# Editing a minibinder against RpfG

The site on the cyclic di-GMP phosphodiesterase response regulator RpfG, from Bacillota, is a largely helical surface of leucines and isoleucines bordered by charged residues. A binder has to cover the nonpolar side chains while leaving those charges either solvated or paired.

Target sequence: MISEVLFRTREKSIYHDIIESLVTALEAKDIYTSGHSKRVAFLTYELSKKLGLSRVDCENMHIAAHLHDIGKIGVPDKVLNKHGKLLPHEWEYMKMHPQIGYDILSKSKKLKPIAKMVLYHHERWDGRGYPSKLTQMDIPLGARIIAICDSIDAMTSNRPYRKEMDFETCMREISINKAIMFDPYIVECIEDNLNFMRRIISLK

Starting 80-residue minibinder: DMSIEEVLMRIAERLLATSLSGLARSMVQMIYRFLEERDDREEAGNPLSEEEKERANSPYREKMKRFRAAIRAAVAAAAQ

Co-folded model of the target and the binder:
Amino acid sequence: MISEVLFRTREKSIYHDIIESLVTALEAKDIYTSGHSKRVAFLTYELSKKLGLSRVDCENMHIAAHLHDIGKIGVPDKVLNKHGKLLPHEWEYMKMHPQIGYDILSKSKKLKPIAKMVLYHHERWDGRGYPSKLTQMDIPLGARIIAICDSIDAMTSNRPYRKEMDFETCMREISINKAIMFDPYIVECIEDNLNFMRRIISLK
Amino acid sequence: DMSIEEVLMRIAERLLATSLSGLARSMVQMIYRFLEERDDREEAGNPLSEEEKERANSPYREKMKRFRAAIRAAVAAAAQ
């Protein structure tokens, strides 16, 4: 997949810093998610390089991963910060964040490819995801990469009600979900590069 | 069609309307600098037509000036 250059070389650092700062501000409203988008962006960038994506595509993936949860700005605070299990109608609000993120970003034609990755980052390979229940290759490659990196961060970071998994358990969960939740070709790349994966997960 | 910069600015506006953290204050400062640099480049490289100059007094232009003023005020308050 070849994406267009979003930013001129000189401007990339400025845009990256602005985007990271906006996301950090959004996440500061939820102490349990602090740093999540930055870690997912790091994992996504490193995995995209290992998958052989071009430099431009890796840079666009990095930005898309930073922005993947930006739609949470439109989720009611009481739902976003609820302690404990969400009720079904609260879950419906939470599931709107990919669409909200898409609506924000797609106002710019230049950002539309990134907006689509954000829209579909909760789709599952087996078509049981949301918002559109896309399957397999109908899911943009960038959304498939972000989805697995998002899950890796969730499994390997401490949460209020769950301890982080060790690396071996995390890799086993990814392998069990091969061709179920996750793109099997991405999972195969991970399985073929376990030392690399251990290193980037420890550095995030 | 909105520019990338306008999208980022609207995100910042929504964050200011909800709440600010210490990190958000630093981000507001960076956004302000970026917007000034972008505007300076556009004026230097793409001069406004007379019709566009008249639109500079439009309600949209006034909202942008107020947004930049709010960013400056937030940055000044955060410097305490």

The binder's first helix lies along target residues including Y15, L22, I73 and I104, and its second helix adds contacts with target I14, I18 and A25. Each round edits the parent sequence, meaning the best design so far. All structures and all changes in binding are computational predictions, with no measurement to confirm them.

## Round 1: R10Y, A24S and N57D

These binder residues sit in helices 1, 2 and 3, respectively, and none steadily touches the target. The variant is superior by the score and becomes the parent sequence. In a shifted pose, Y10 rests against target I104 and K107, and binder V7 gains K107 and S108. The ring plausibly covers nonpolar surface that arginine left open, though its effect is not isolated.

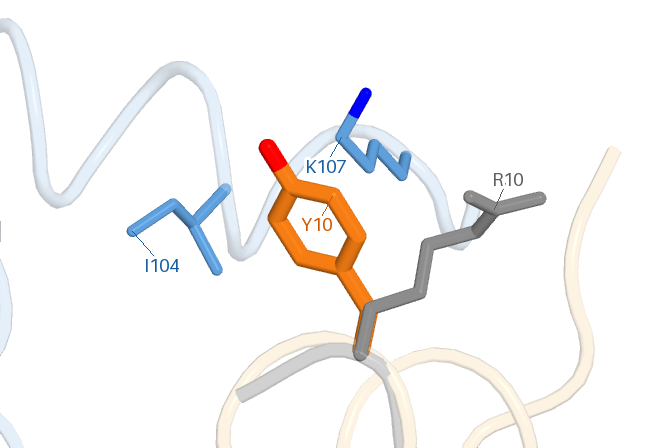
R10Y beside target I104 and K107, with the old side chain gray, the new one orange and target residues blue. Throughout, dashed lines are the polar contacts of just the one model drawn; the text counts only contacts that most of the models share.

## Round 2: Y60M

Binder Y60, in helix 3, has no lasting target contact. With methionine, the score is essentially unchanged, and the parent sequence stays. M60 also finds no partner, which may explain the tolerance.

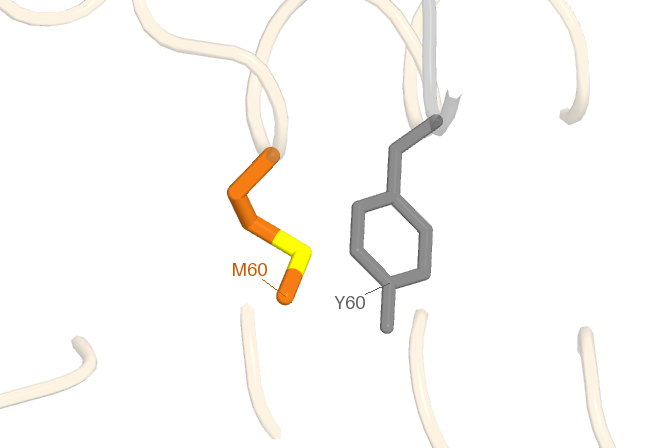
Y60M, with the old binder overlaid on the new pose and no target residue close enough to draw.

## Round 3: Y60W

The same unengaged tyrosine becomes tryptophan. This scores about level and is not kept. The larger ring reaches target E11 and I14, and binder R68 pairs with target D17, but binder F67 leaves target L22. Gains and losses may cancel.

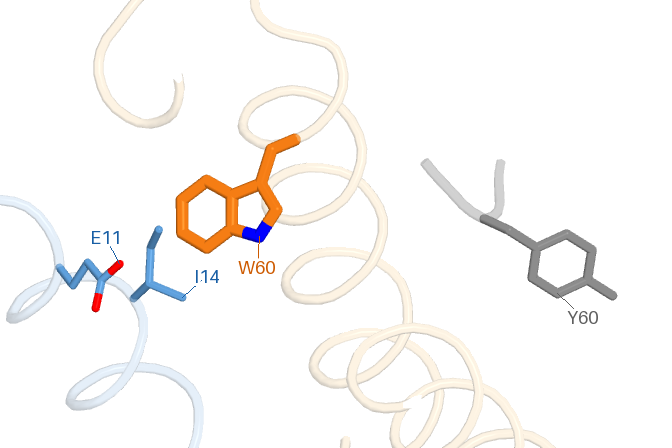
Y60W near target E11 and I14, with the old binder overlaid on the new pose.

## Round 4: Y60G and A74T

Helix 3 loses the Y60 side chain, while A74, which touches target I18, becomes threonine. The score hardly moves, so the parent sequence stands. G60 grazes target E11 and T74 loses its contact, but binder M64 takes up target I18, perhaps compensating.

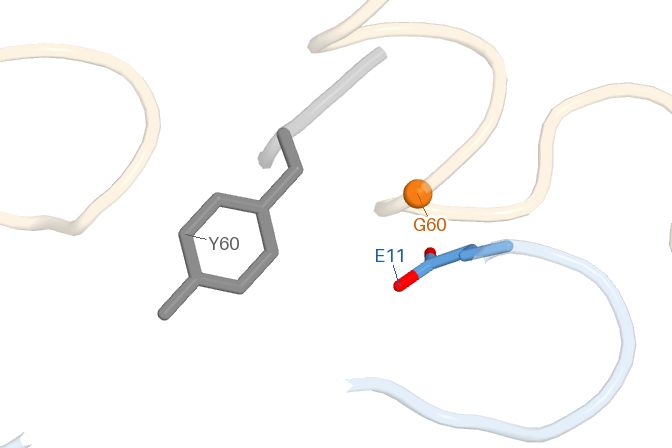
Y60G near target E11, with the old binder overlaid on the new pose.

## Round 5: L8R

Binder L8, in helix 1, nestles among target Y15, I18, I19 and L22. Arginine here is far inferior by the score and is dropped. No reliable pose emerges, probably because burying a charge among these side chains costs it water without supplying a countercharge.

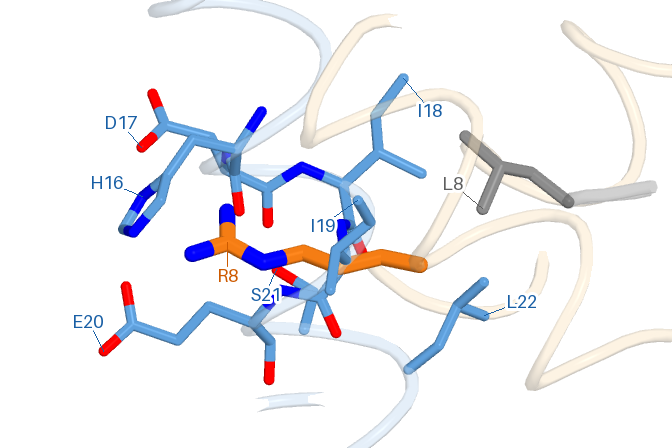
L8R overlaid on the earlier pose, near target residues including I18, I19 and L22.

## Round 6: I4V, L8F and Y60L

In helix 1, I4 touches target F7, K110 and L111, and L8 occupies its hydrophobic patch. Y60 remains free. The variant roughly ties with the parent sequence, which is retained. V4 and F8 keep the same partners and L60 has none, suggesting that positions 4 and 8 accept some change in size if they stay nonpolar.

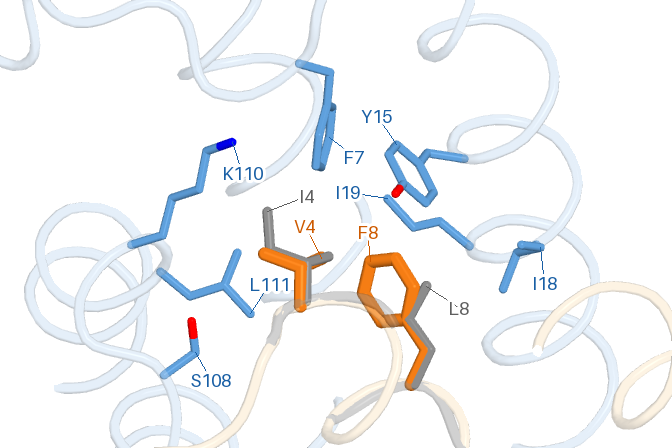
I4V and L8F among target residues including F7, Y15, I19 and L111.

## Round 7: T18S and E43Q

Binder T18, in the loop after helix 1, brushes target I73, while E43 in helix 2 has no steady contact. By the score, the pair is far superior, and both edits carry forward. The pose shifts: S18 lightly meets target K29, which also gains a backbone hydrogen bond from binder S19. Binder M27 and V28 reach target S21 and L22, respectively. Losing threonine's methyl group may let the loop settle, although Q43, still without a partner, could contribute through charge removal.

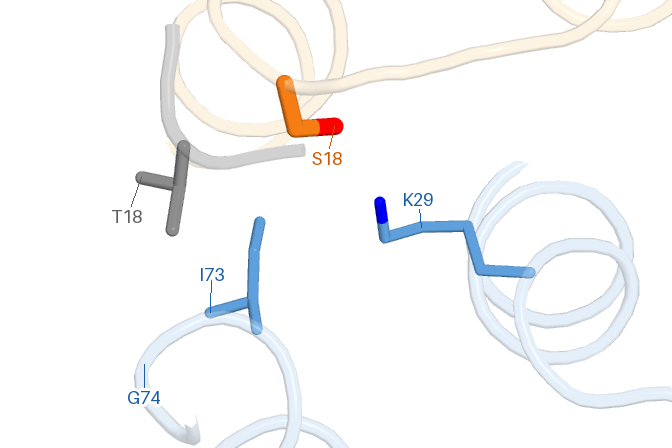
T18S with target K29, I73 and G74.

## Round 8: D1K and R14P

The binder's terminal D1 skims target K107, S108 and K109, and R14 in helix 1 leans on target I73. The result is far inferior by the score and is discarded. It yields no dependable pose. Proline may disrupt the helix, or the new lysine may be repelled by the target's lysines.

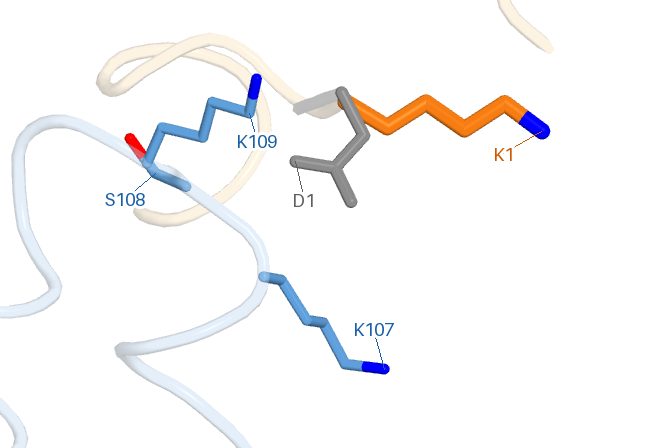
D1K beside target K107, S108 and K109.

## Round 9: E36K

Binder E36, in helix 2, makes no persistent target contact. Reversing its charge gives a design far superior by the score, which becomes the parent sequence. K36 has no partner either, so its own contacts cannot explain the gain. Elsewhere, binder D57 and R61 reach target I14 and R61 forms a salt bridge with target D17, while binder R38 loses target E11 and Y15. An indirect electrostatic effect is possible.

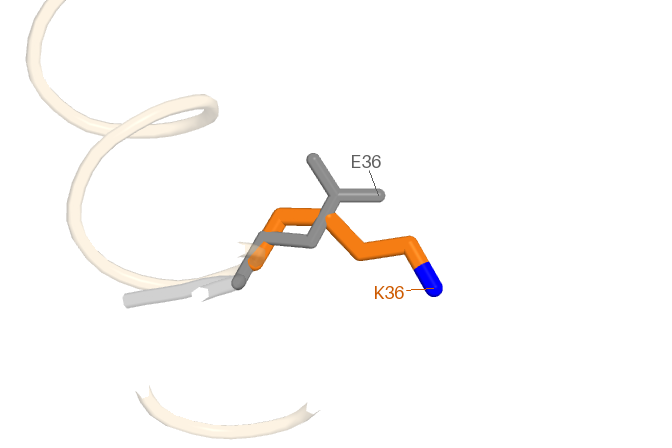
E36K, with no target residue close enough to draw.

## Round 10: S3L, I4Q and A79F

Binder S3, just before helix 1, grazes target S108, and I4 sits against target L6, F7, K110 and L111. A79, in helix 3, brushes target I31 and Y32. Together the edits are far inferior by the score, and none is kept. The pose is unresolved. A polar amide in the hydrophobic seat of I4 is a likely cause, but either bulky addition could also interfere.

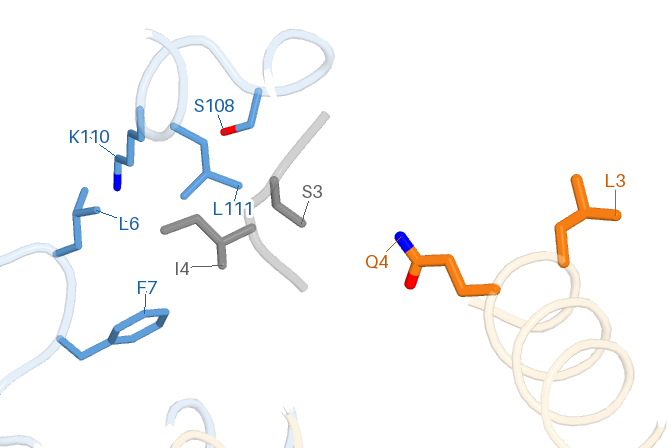
I4Q and S3L overlaid on the earlier pose, with target L6, F7, S108, K110 and L111.

## Round 11: Q43E, P59R and R61S

Binder Q43 in helix 2 and P59 in helix 3 lack steady contacts, whereas R61 touches target I14 and pairs with D17. The parent sequence stays, as this variant scores as far inferior. None of the new residues engages the target, and the shifted pose puts binder E42 near the similarly charged target E11. The lost salt bridge may matter, as may the restored charge at position 43.

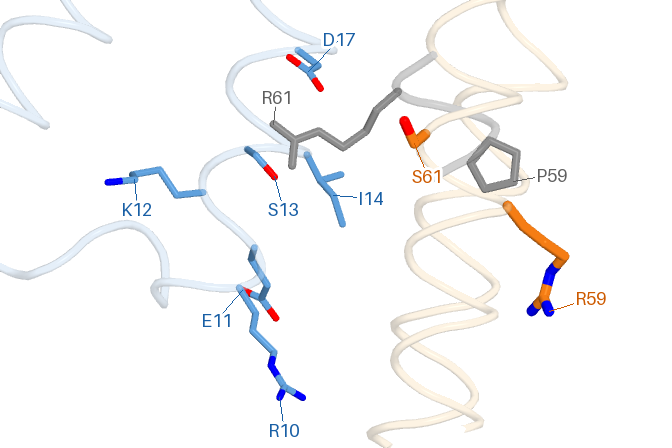
R61S and P59R near target residues including E11, I14 and D17.

## Round 12: R14E and L35R

Binder R14 contacts target I73, and L35 in helix 2 covers target Y15 and I18. This combination is inferior by a wide margin in the score and is set aside. E14 still touches I73, but R35 leaves its patch and the binder's S19 hydrogen bond disappears. Lost hydrophobic cover is a reasonable explanation, though the charge reversal is not tested separately.

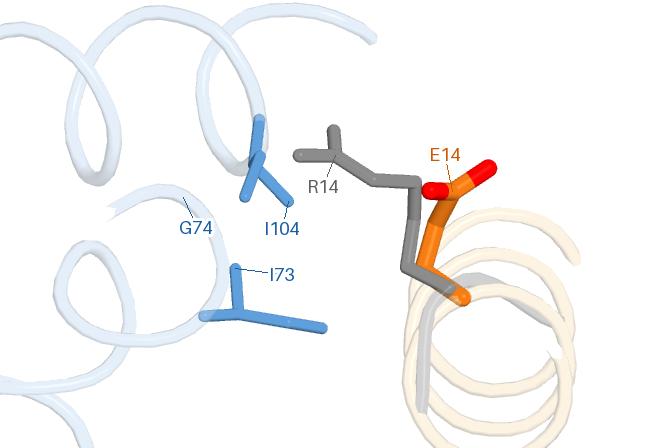
R14E with target I73, G74 and I104.

## Round 13: S18D and L35V

In the current parent sequence, S18 hydrogen-bonds to target K29 and L35 lies on target Y15 and I18. The score rates the variant far inferior, so neither edit is kept. D18 forms a salt bridge with K29 but approaches the negative target D77, and binder S19 and L20 both lose K29. V35, perhaps too short, has no steady contact. The new ion pair apparently cannot offset these costs.

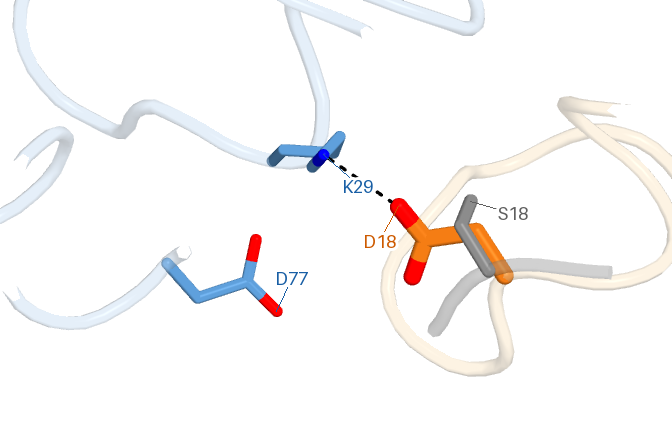
S18D with target K29 and D77.

## Round 14: A12I, S18N and F34A

Binder A12 in helix 1 just reaches target L22, S18 bonds to target K29, and F34 in helix 2 covers target I14 and I18. The trio is far inferior by the score and is dropped. I12 gains L22 as binder L8 loses it, while N18 and A34 hold no contacts. Crowding, a displaced loop and the missing ring could each contribute.

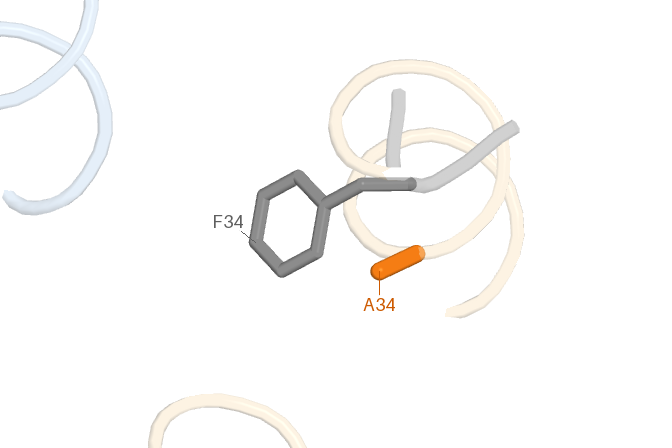
F34A, with the old binder overlaid on the new pose and no target residue close enough to draw.

## Round 15: I31F

Binder I31, in helix 2, contacts target I18 and L22. Phenylalanine proves far inferior by the score, and isoleucine stays. F31 keeps only I18, and binder S19, S24 and M27 lose target K29, A25 and S21, respectively. The ring is probably too bulky for helix 2 to sit closely.

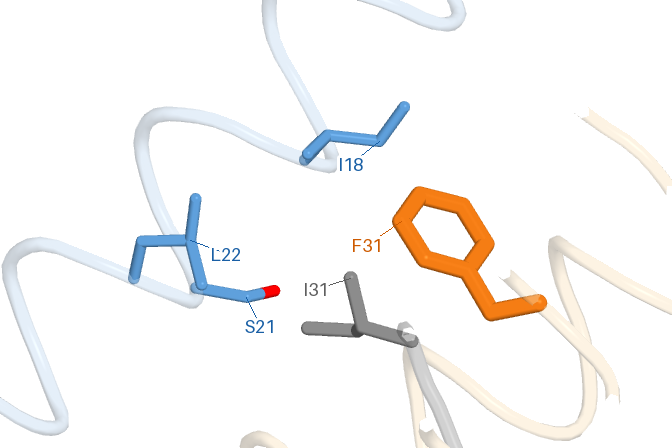
I31F with target I18, S21 and L22.

## Round 16: Y60A and R72S

In helix 3, Y60 now grazes target I14, and R72 lies near another positive charge, target K38. By the score the variant is far inferior, and it is not adopted. Neither new residue touches the target steadily, and the shifted binder loses contacts with target K29 and A25. The cause is unclear, since position 60 tolerated even glycine in an earlier parent sequence and removing a repulsion would ordinarily help.

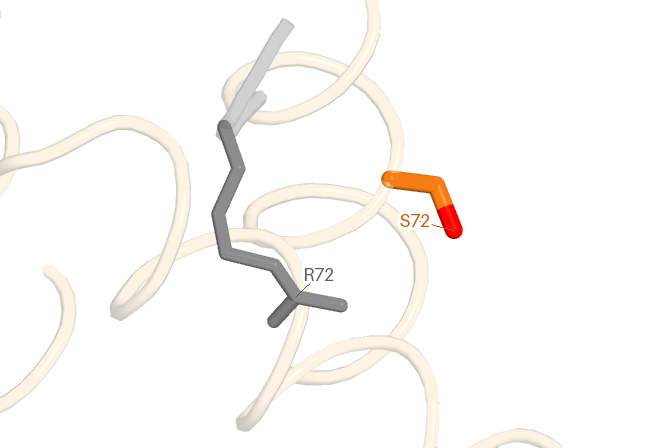
R72S, with the old binder overlaid on the new pose and no target residue close enough to draw.

## The design with R10Y, T18S, A24S, E36K, E43Q and N57D

The round 9 design is the best overall. It is far superior to the start by the score, and its interface is predicted with confidence.

Final sequence: DMSIEEVLMYIAERLLASSLSGLSRSMVQMIYRFLKERDDREQAGNPLSEEEKERADSPYREKMKRFRAAIRAAVAAAAQ

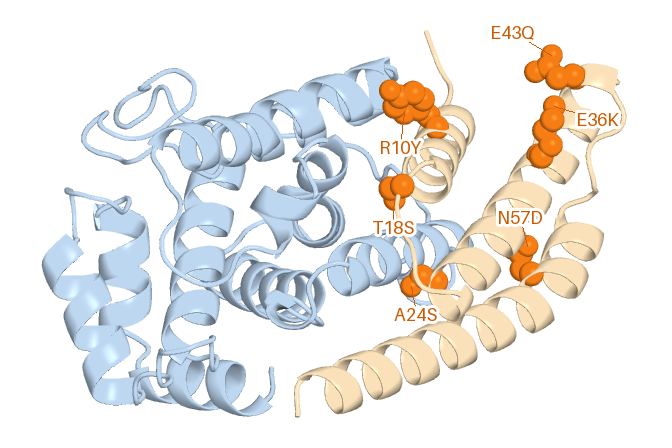
The final complex, with the target pale blue, the binder pale orange and side chains that differ from the start as orange spheres.

The predictions favor a hydrophobic face on binder helix 1, where I4, V7, L8, I11 and L15 cover the target from F7 and L111 across to L22 and I73, with Y10 alongside on target I104. On helix 2 they favor aliphatic V28, I31 and L35 and aromatic F34 over target I14, Y15, I18 and L22. Shape appears to matter locally, as phenylalanine is tolerated at binder position 8 but not at 31.

Around this core, the favored design has a small serine at position 18 in a loop that holds target K29, arginines at 61 and 68 paired with target D17 and E20, and lysine rather than glutamate at 36. The predictions argue directly against arginine at 8 and phenylalanine at 31. Less certainly, because the edits came in combination, they argue against a polar residue at 4, proline in helix 1, aspartate or asparagine at 18, reduced hydrophobic cover at 34 and 35, and removal of R61.